The target is the thioredoxin domain of Drosophila melanogaster Thioredoxin-T.

Target sequence: VYPVRNKDDLDQQLILAEDKLVVIDFYADWCGPCKIIAPKLDELAHEYSDRVVVLKVNVDENEDITVEYNVNSMPTFVFIKGGNVLELFVGCNSDKLAKLMEKHAG

Starting antibody Fv, with heavy (HC) and light (LC) chains each numbered sequentially: VH: QVQLVQSGAEVKKPGASVKVSCKASGYDFNDYVINWMRQAPGQGLEWMGWIVPSGDLPKYADKFQGRVTFTLDTSISTAYMELSRLRSDDTAVYYCARANLDGTYFPYWGQGTLVTVSS VL: DVVMTQSPLSLPVTLGQPASISCRSSQSLKSKLGINRLHWYLQKPGQSPQLLIYKASNRFSGVPDRFSGSGSGTDFTLKISRVEAEDVGVYYCMQSLHEPPTFGQGTKLEIK

Modelled complex:
Amino acid sequence: VYPVRNKDDLDQQLILAEDKLVVIDFYADWCGPCKIIAPKLDELAHEYSDRVVVLKVNVDENEDITVEYNVNSMPTFVFIKGGNVLELFVGCNSDKLAKLMEKHAG
Amino acid sequence: QVQLVQSGAEVKKPGASVKVSCKASGYDFNDYVINWMRQAPGQGLEWMGWIVPSGDLPKYADKFQGRVTFTLDTSISTAYMELSRLRSDDTAVYYCARANLDGTYFPYWGQGTLVTVSS
Amino acid sequence: DVVMTQSPLSLPVTLGQPASISCRSSQSLKSKLGINRLHWYLQKPGQSPQLLIYKASNRFSGVPDRFSGSGSGTDFTLKISRVEAEDVGVYYCMQSLHEPPTFGQGTKLEIK
Repeated sequence: VYPVRNKDDLDQQLILAEDKLVVIDFYADWCGPCKIIAPKLDELAHEYSDRVVVLKVNVDENEDITVEYNVNSMPTFVFIKGGNVLELFVGCNSDKLAKLMEKHAG
Repeated sequence: QVQLVQSGAEVKKPGASVKVSCKASGYDFNDYVINWMRQAPGQGLEWMGWIVPSGDLPKYADKFQGRVTFTLDTSISTAYMELSRLRSDDTAVYYCARANLDGTYFPYWGQGTLVTVSS
Repeated sequence: DVVMTQSPLSLPVTLGQPASISCRSSQSLKSKLGINRLHWYLQKPGQSPQLLIYKASNRFSGVPDRFSGSGSGTDFTLKISRVEAEDVGVYYCMQSLHEPPTFGQGTKLEIK
């Protein structure tokens, strides 16, 4: 999972992803559920590495990105393909996260 | 309507273990973190830890590390807290609570389970 | 651990009068996004705690508008504009910015 440094870095990663699914994990260090789901997200990132780019954004370090995507709860997963937001998923349900990744990766 | 229903009161001797259940209803059990708190008689609230239903990954407060275990049975939407090697100062009401989505506050609490530890 | 200090610890109030409860934290509870991770609970006699105020100033669903929260950083206040008999109980503040979450000692509100 790639840690996004700033808005320019995010824009570069979105371009480099081309037609791959991009999944952005919006998290905070104070967010218990974020810490719990993180290992599962790492597993999924490796499993889908040929079709999915997985990014993470620390909301406390990237206020501009967080506001742009209207993230109000953590964790929030934003699914993007071809520059278009497909879906937002909020929470720590790793089974639902895995299902959504499989759904959109194809 | 979100509900958390806990198991009934227990009386235990020092050195024993207790297992408190917390059955959830009215929401998707796997979407939210379950927290455990306790309150000794006449005292304030103390956080014991939490567990995420997906992944079965508990976090324990340092004070309880090594004596407490959180488990789940997702097929019946139930969380469990087991506290071992009980002492008299473990006498308390034990609460489960469901957090909001980001885990930061607790809108829904179980009714509490009194555990009395006496020789 | 972040220490949460409430005052007063005992609060006798005449019915219909205002009440004010203070909560002070040993560290700032304000996130970089400007959100104060301070919450208020009421524990009525014989009951489990119930959420009143989350994120310093937001009333939870079903909480009467006579309850309000304010403050930022390290100093927070819960106010009851007109105390009713049903408001009797122990009020707790809780912080959730710093792990582990911690509670204040409680403020017992009684009708005198």

All structures and binding effects described here are computed predictions rather than measurements.

Against the target, LC K32→R probably makes for a worse predicted binder. This CDR-L1 substitution keeps the positive charge but spreads it over a broader guanidinium group. Neither the starting design nor the variant can be placed reliably on the target, so no contact explains the result. The starting design remains the parent sequence.

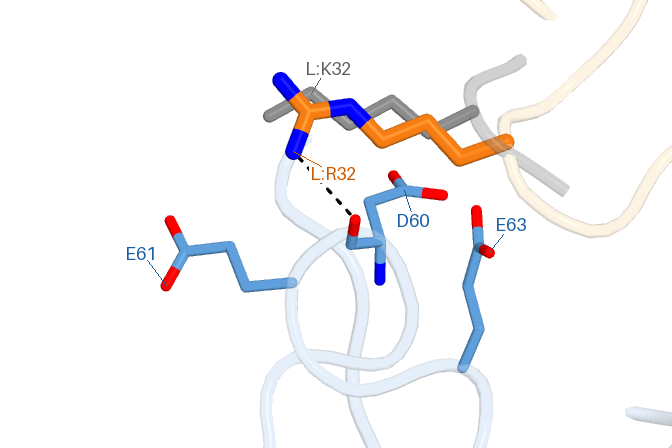
LC K32→R, with the old side chain in gray, the new one in orange and target D60, E61 and E63 in blue. The close-ups each come from a single predicted structure, whose polar contacts are dashed; the description keeps to bonds found in a majority of the models.

HC S54→D + HC L57→G probably weakens predicted binding to the target. CDR-H2 gains a negative charge and trades a hydrophobic side chain for flexible glycine. The binding mode is uncertain and the two effects cannot be separated. Neither substitution is kept.

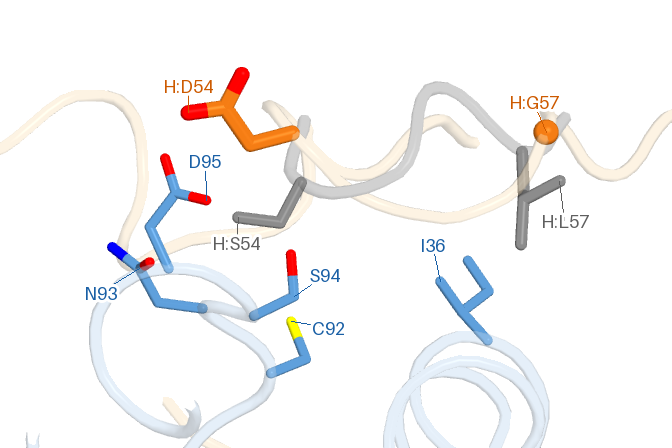
HC S54→D + HC L57→G, with target I36 and C92 to D95.

The HC N30→T + HC S54→D change probably hurts modelled binding and is dropped. Here the CDR-H2 aspartate comes with a β-branched residue in CDR-H1. Although both variants carrying the aspartate seem to lose ground, neither isolates it or gives trustworthy contacts.

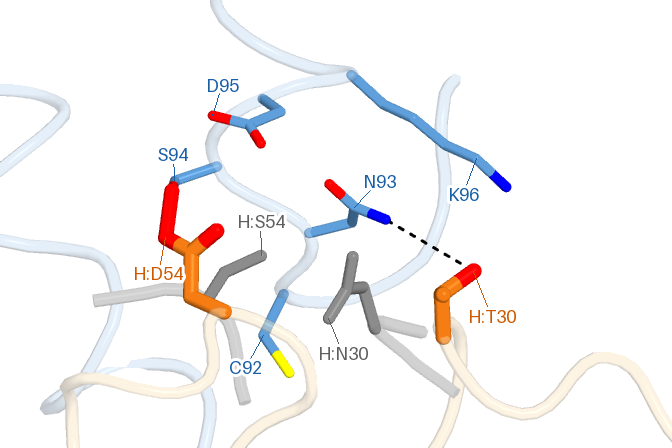
HC N30→T + HC S54→D, with target C92 to K96.

With HC L101→E, the binder is expected, with some doubt, to bind less tightly. A hydrophobic CDR-H3 side chain becomes a carboxylate, which is costly to bury, though without a dependable structure that explanation is a guess. The leucine stays.

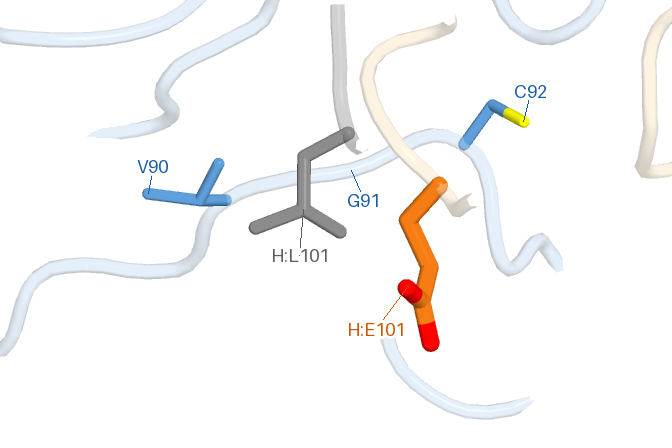
HC L101→E, with target V90, G91 and C92.

What HC N30→T alone does to predicted binding is probably weaken it. Threonine replaces the CDR-H1 amide with a hydroxyl and a methyl close to the backbone. It seems unhelpful even without HC S54→D, for reasons the uncertain complex cannot show, and is not kept.

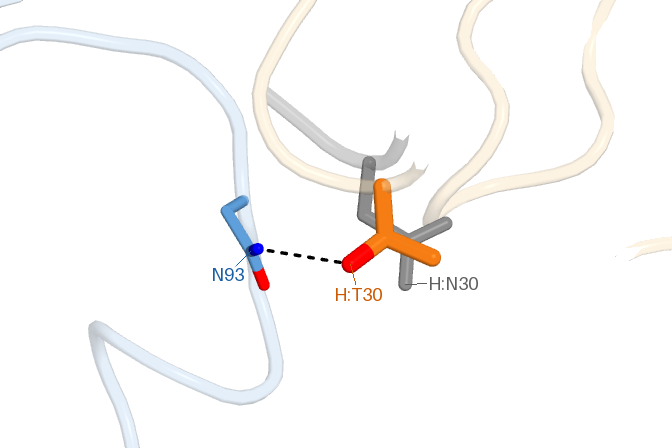
HC N30→T, with target N93.

With HC G103→M, the modelled binder appears to bind the target about as tightly. CDR-H3 gains a long nonpolar side chain and gives up some backbone freedom, but the antibody's position on the target is unresolved. The parent sequence is unchanged.

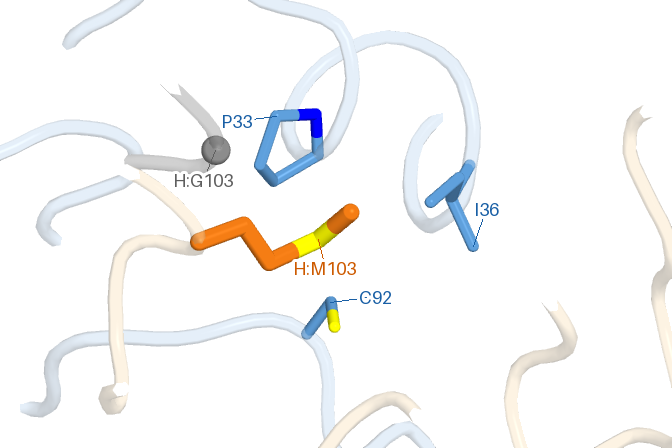
HC G103→M, with target P33, I36 and C92.

Against the target, HC L57→E + LC K32→R probably makes for a worse predicted binder. A hydrophobic CDR-H2 residue turns acidic, and there are no reliable contacts to interpret. Since the CDR-L1 arginine looks unfavorable alone, the glutamate cannot be singled out. Both are discarded.

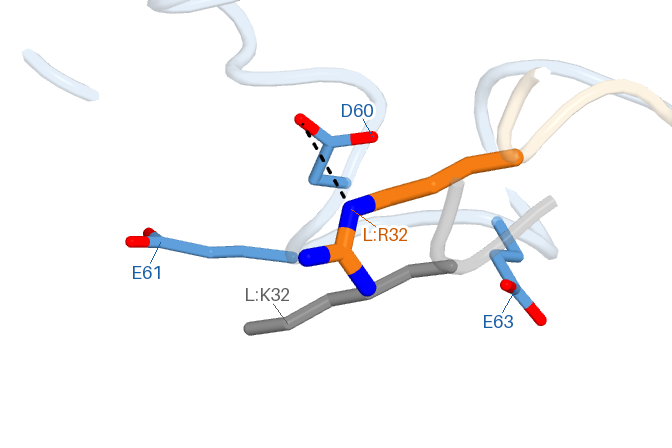
LC K32→R, with target D60, E61 and E63.

LC K32→H probably weakens computed binding to the target. Histidine puts a shorter, mostly neutral ring in place of the flexible, charged lysine in CDR-L1. The placement is too doubtful to tell whether reach or charge matters, and lysine is retained.

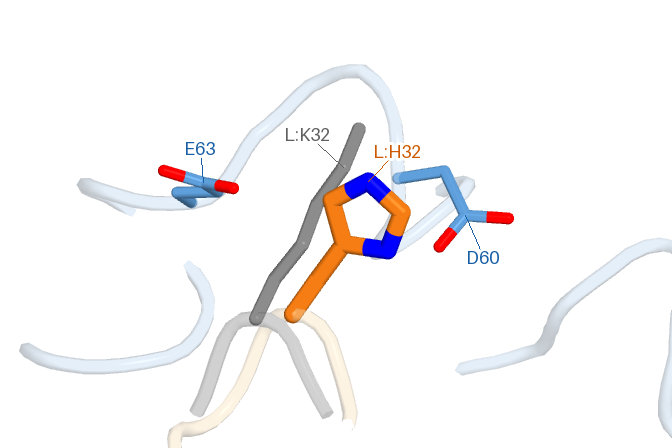
LC K32→H, with the old binder laid onto the new pose and target D60 and E63 drawn.

The LC K32→Y change probably hurts predicted binding and is set aside. Tyrosine offers a large, uncharged aromatic surface, but no well-defined complex results. Arginine, histidine and tyrosine are all broader than lysine, which may point to a preference for a slender side chain here.

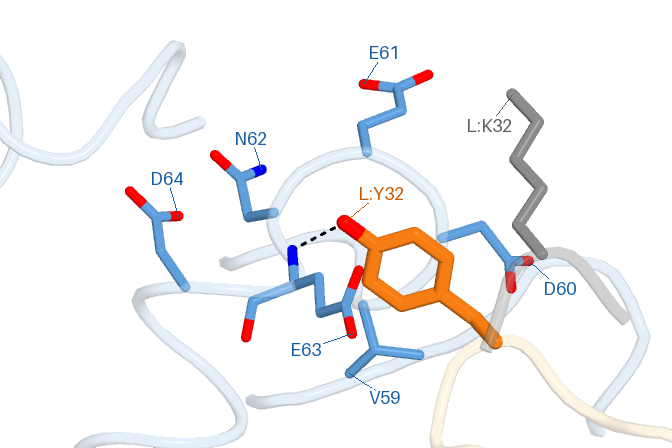
LC K32→Y, with target V59 to D64.

With HC V52→I + HC G55→S, the binder is tentatively expected to bind less tightly. Both substitutions add a little bulk to CDR-H2, one nonpolar and the other polar. What they touch cannot be established, and neither is carried forward.

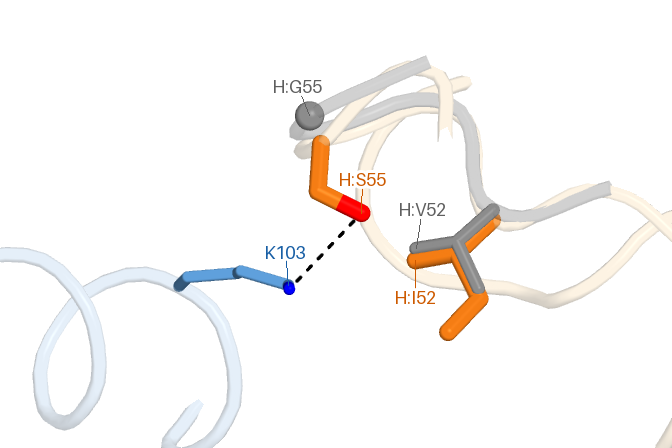
HC V52→I + HC G55→S, with the old binder laid onto the new pose and target K103 drawn.

What LC K32→R + LC L33→F does to computed binding is probably weaken it. An aromatic neighbor in CDR-L1 does not seem to rescue the arginine, and the binding mode is too unclear to say why. The parent sequence stands.

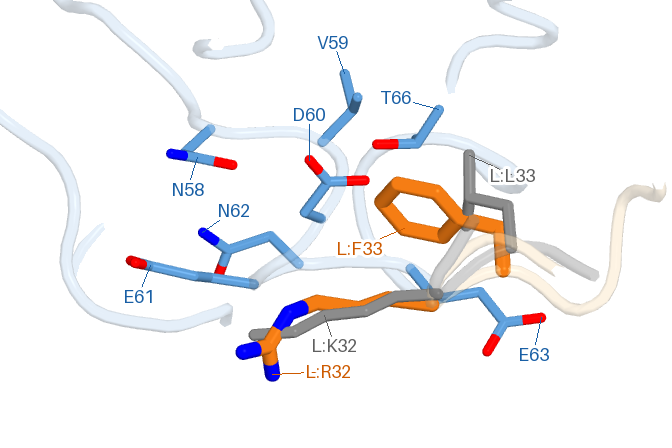
LC K32→R + LC L33→F, with target N58 to E63 and T66.

With HC G55→L + LC R37→L, the modelled binder appears to bind the target far more tightly. Where the parent sequence has no dependable placement, this variant forms a defined complex. HC L55 in CDR-H2 rests against the target's helical residues I36, I37, K40 and S94, while LC L37 in CDR-L1 meets target W30 in a loop.

One leucine plausibly covers a largely hydrophobic patch that glycine has no side chain to reach. The other may suit the tryptophan ring by offering a nonpolar surface with no charge to bury. Neither is tested alone, so the gain belongs to the pair, and this variant becomes the parent sequence.

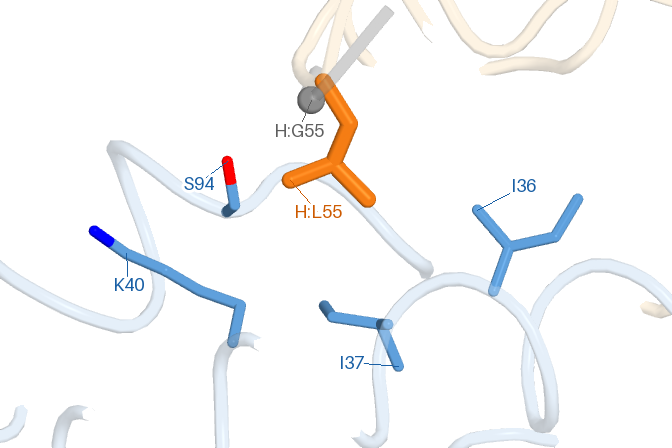
HC G55→L, with target I36, I37, K40 and S94.

Against the target, HC W50→M makes for a better predicted binder. At this CDR-H2 position, both tryptophan and methionine lie against target G32 and I36, so a change of partners does not account for the gain. A slimmer, flexible side chain may fit that helix surface more comfortably than a rigid indole. The substitution joins the parent sequence.

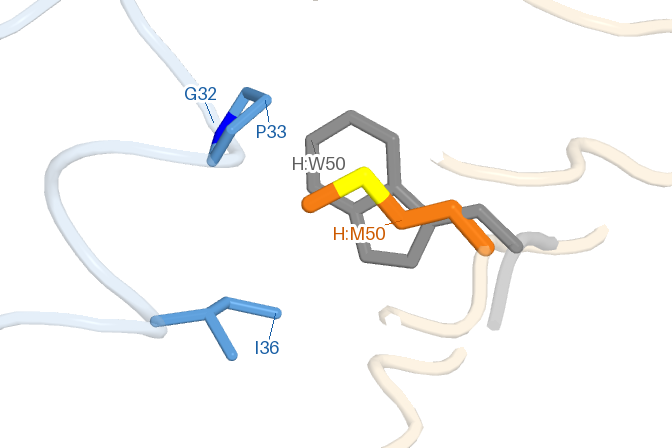
HC W50→M, with target G32, P33 and I36.

LC I35→L leaves predicted binding to the target essentially unchanged. This CDR-L1 residue touches target W30 before and after. The two side chains are hydrophobic isomers, which suggests that the contact tolerates a shift in branching. The parent sequence keeps isoleucine.

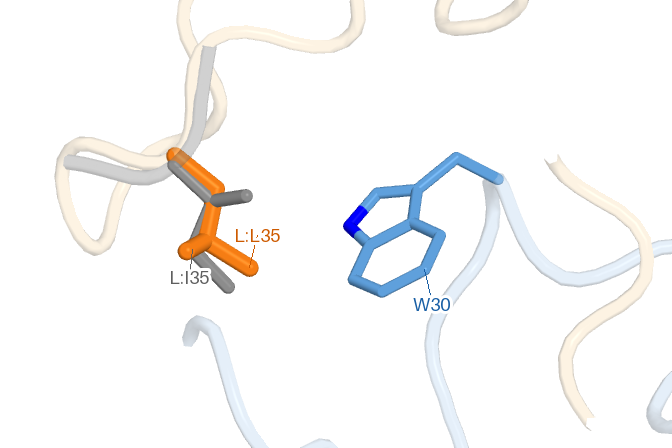
LC I35→L, with target W30.

The HC V33→I change hurts modelled binding. Isoleucine preserves the contact that valine makes from CDR-H1 to target P33, but HC V52 loses its contact with target C92. The extra carbon may crowd a close fit against the rigid proline and disturb the packing nearby. Valine stays.

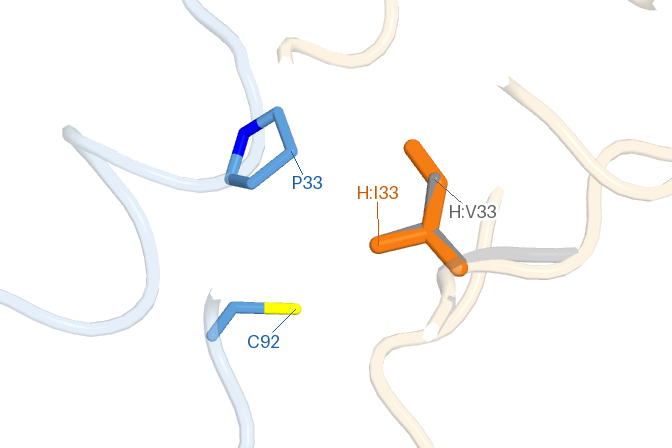
HC V33→I, with target P33 and C92.

With HC L101→M, the binder is expected to bind about as tightly. Leucine in CDR-H3 sits against target V90, and methionine reaches both V90 and G91. Elsewhere, HC D102 loses its backbone-to-backbone hydrogen bond with target M74, and LC L33 no longer touches target D60. The gain and the losses may cancel, and the substitution is not adopted.

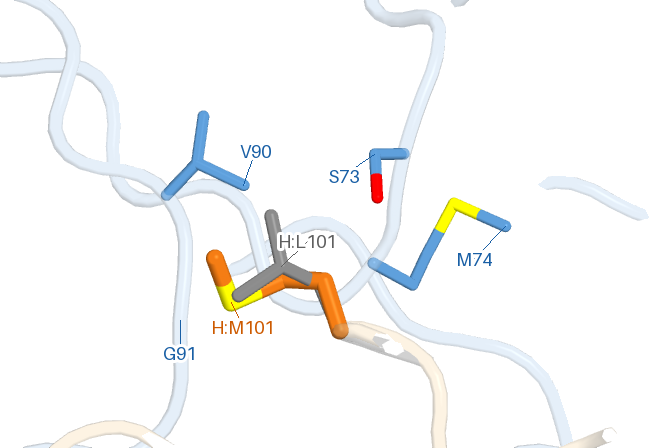
HC L101→M, with target S73, M74, V90 and G91.

What HC V52→M does to predicted binding is strengthen it. Valine in CDR-H2 contacts target I36 and C92, and methionine holds both while extending to target P33 and I37. Its longer, unbranched side chain likely fills more of the hydrophobic space between the target's helix and the C92 loop. The substitution is kept.

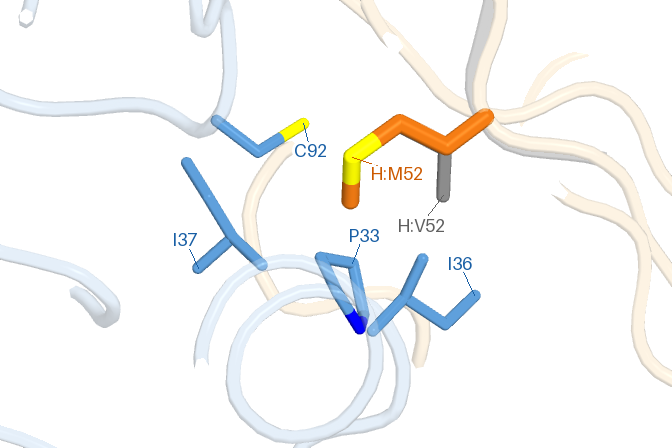
HC V52→M, with target P33, I36, I37 and C92.

The best design overall carries HC W50→M + HC V52→M + HC G55→L + LC R37→L. Its interface is modelled with confidence, and it is predicted to bind far better than the starting design.

Final sequence: VH: QVQLVQSGAEVKKPGASVKVSCKASGYDFNDYVINWMRQAPGQGLEWMGMIMPSLDLPKYADKFQGRVTFTLDTSISTAYMELSRLRSDDTAVYYCARANLDGTYFPYWGQGTLVTVSS VL: DVVMTQSPLSLPVTLGQPASISCRSSQSLKSKLGINLLHWYLQKPGQSPQLLIYKASNRFSGVPDRFSGSGSGTDFTLKISRVEAEDVGVYYCMQSLHEPPTFGQGTKLEIK

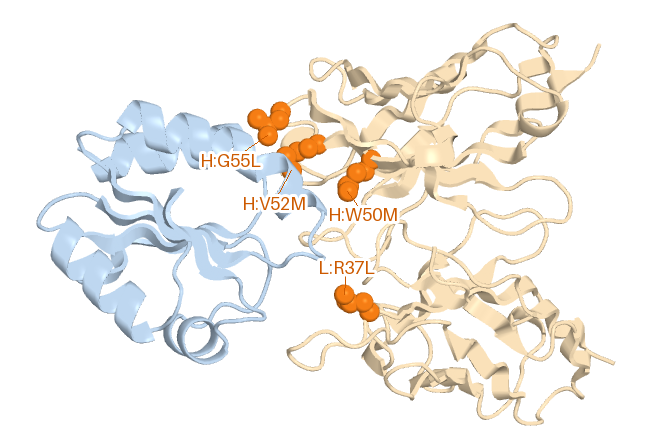
The whole final complex, with the target in pale blue, the binder in pale orange and the side chains that differ from the start as orange spheres.

The predictions favor a binder that covers two hydrophobic areas of this target. The first is formed by target G32, P33, I36 and I37 together with C92. It suits flexible methionines at HC 50 and HC 52, leucines at HC 55 and HC 57, and a compact valine at HC 33. The second is target W30, which is met by aliphatic side chains at LC 35, LC 37 and LC 97, along with HC D102 and HC T104. Isoleucine and leucine serve about equally at LC 35.

Around these areas, the favored design supplies polar partners and complementary charge. HC D28 and HC D31 form salt bridges with target K96, as LC E99 does with target K35. HC D31 also hydrogen-bonds to target N93, and the small hydroxyl side chain of HC S54 bonds to the backbone of target C92 and S94. LC K32 lies against target D60, and LC L33 against target V59, D60 and E63. HC K59 sits near the like charge of target K35, a possible liability that no variant tests.

The predictions argue against extra bulk at HC 33, tryptophan at HC 50, and glycine at HC 55 combined with arginine at LC 37. More tentatively, because those variants lack a reliable structure, they disfavor threonine at HC 30, glutamate at HC 101, and arginine, histidine or tyrosine at LC 32. Overall, they favor nonpolar side chains sized to fit around target I36 and W30, with acidic residues facing target K35 and K96.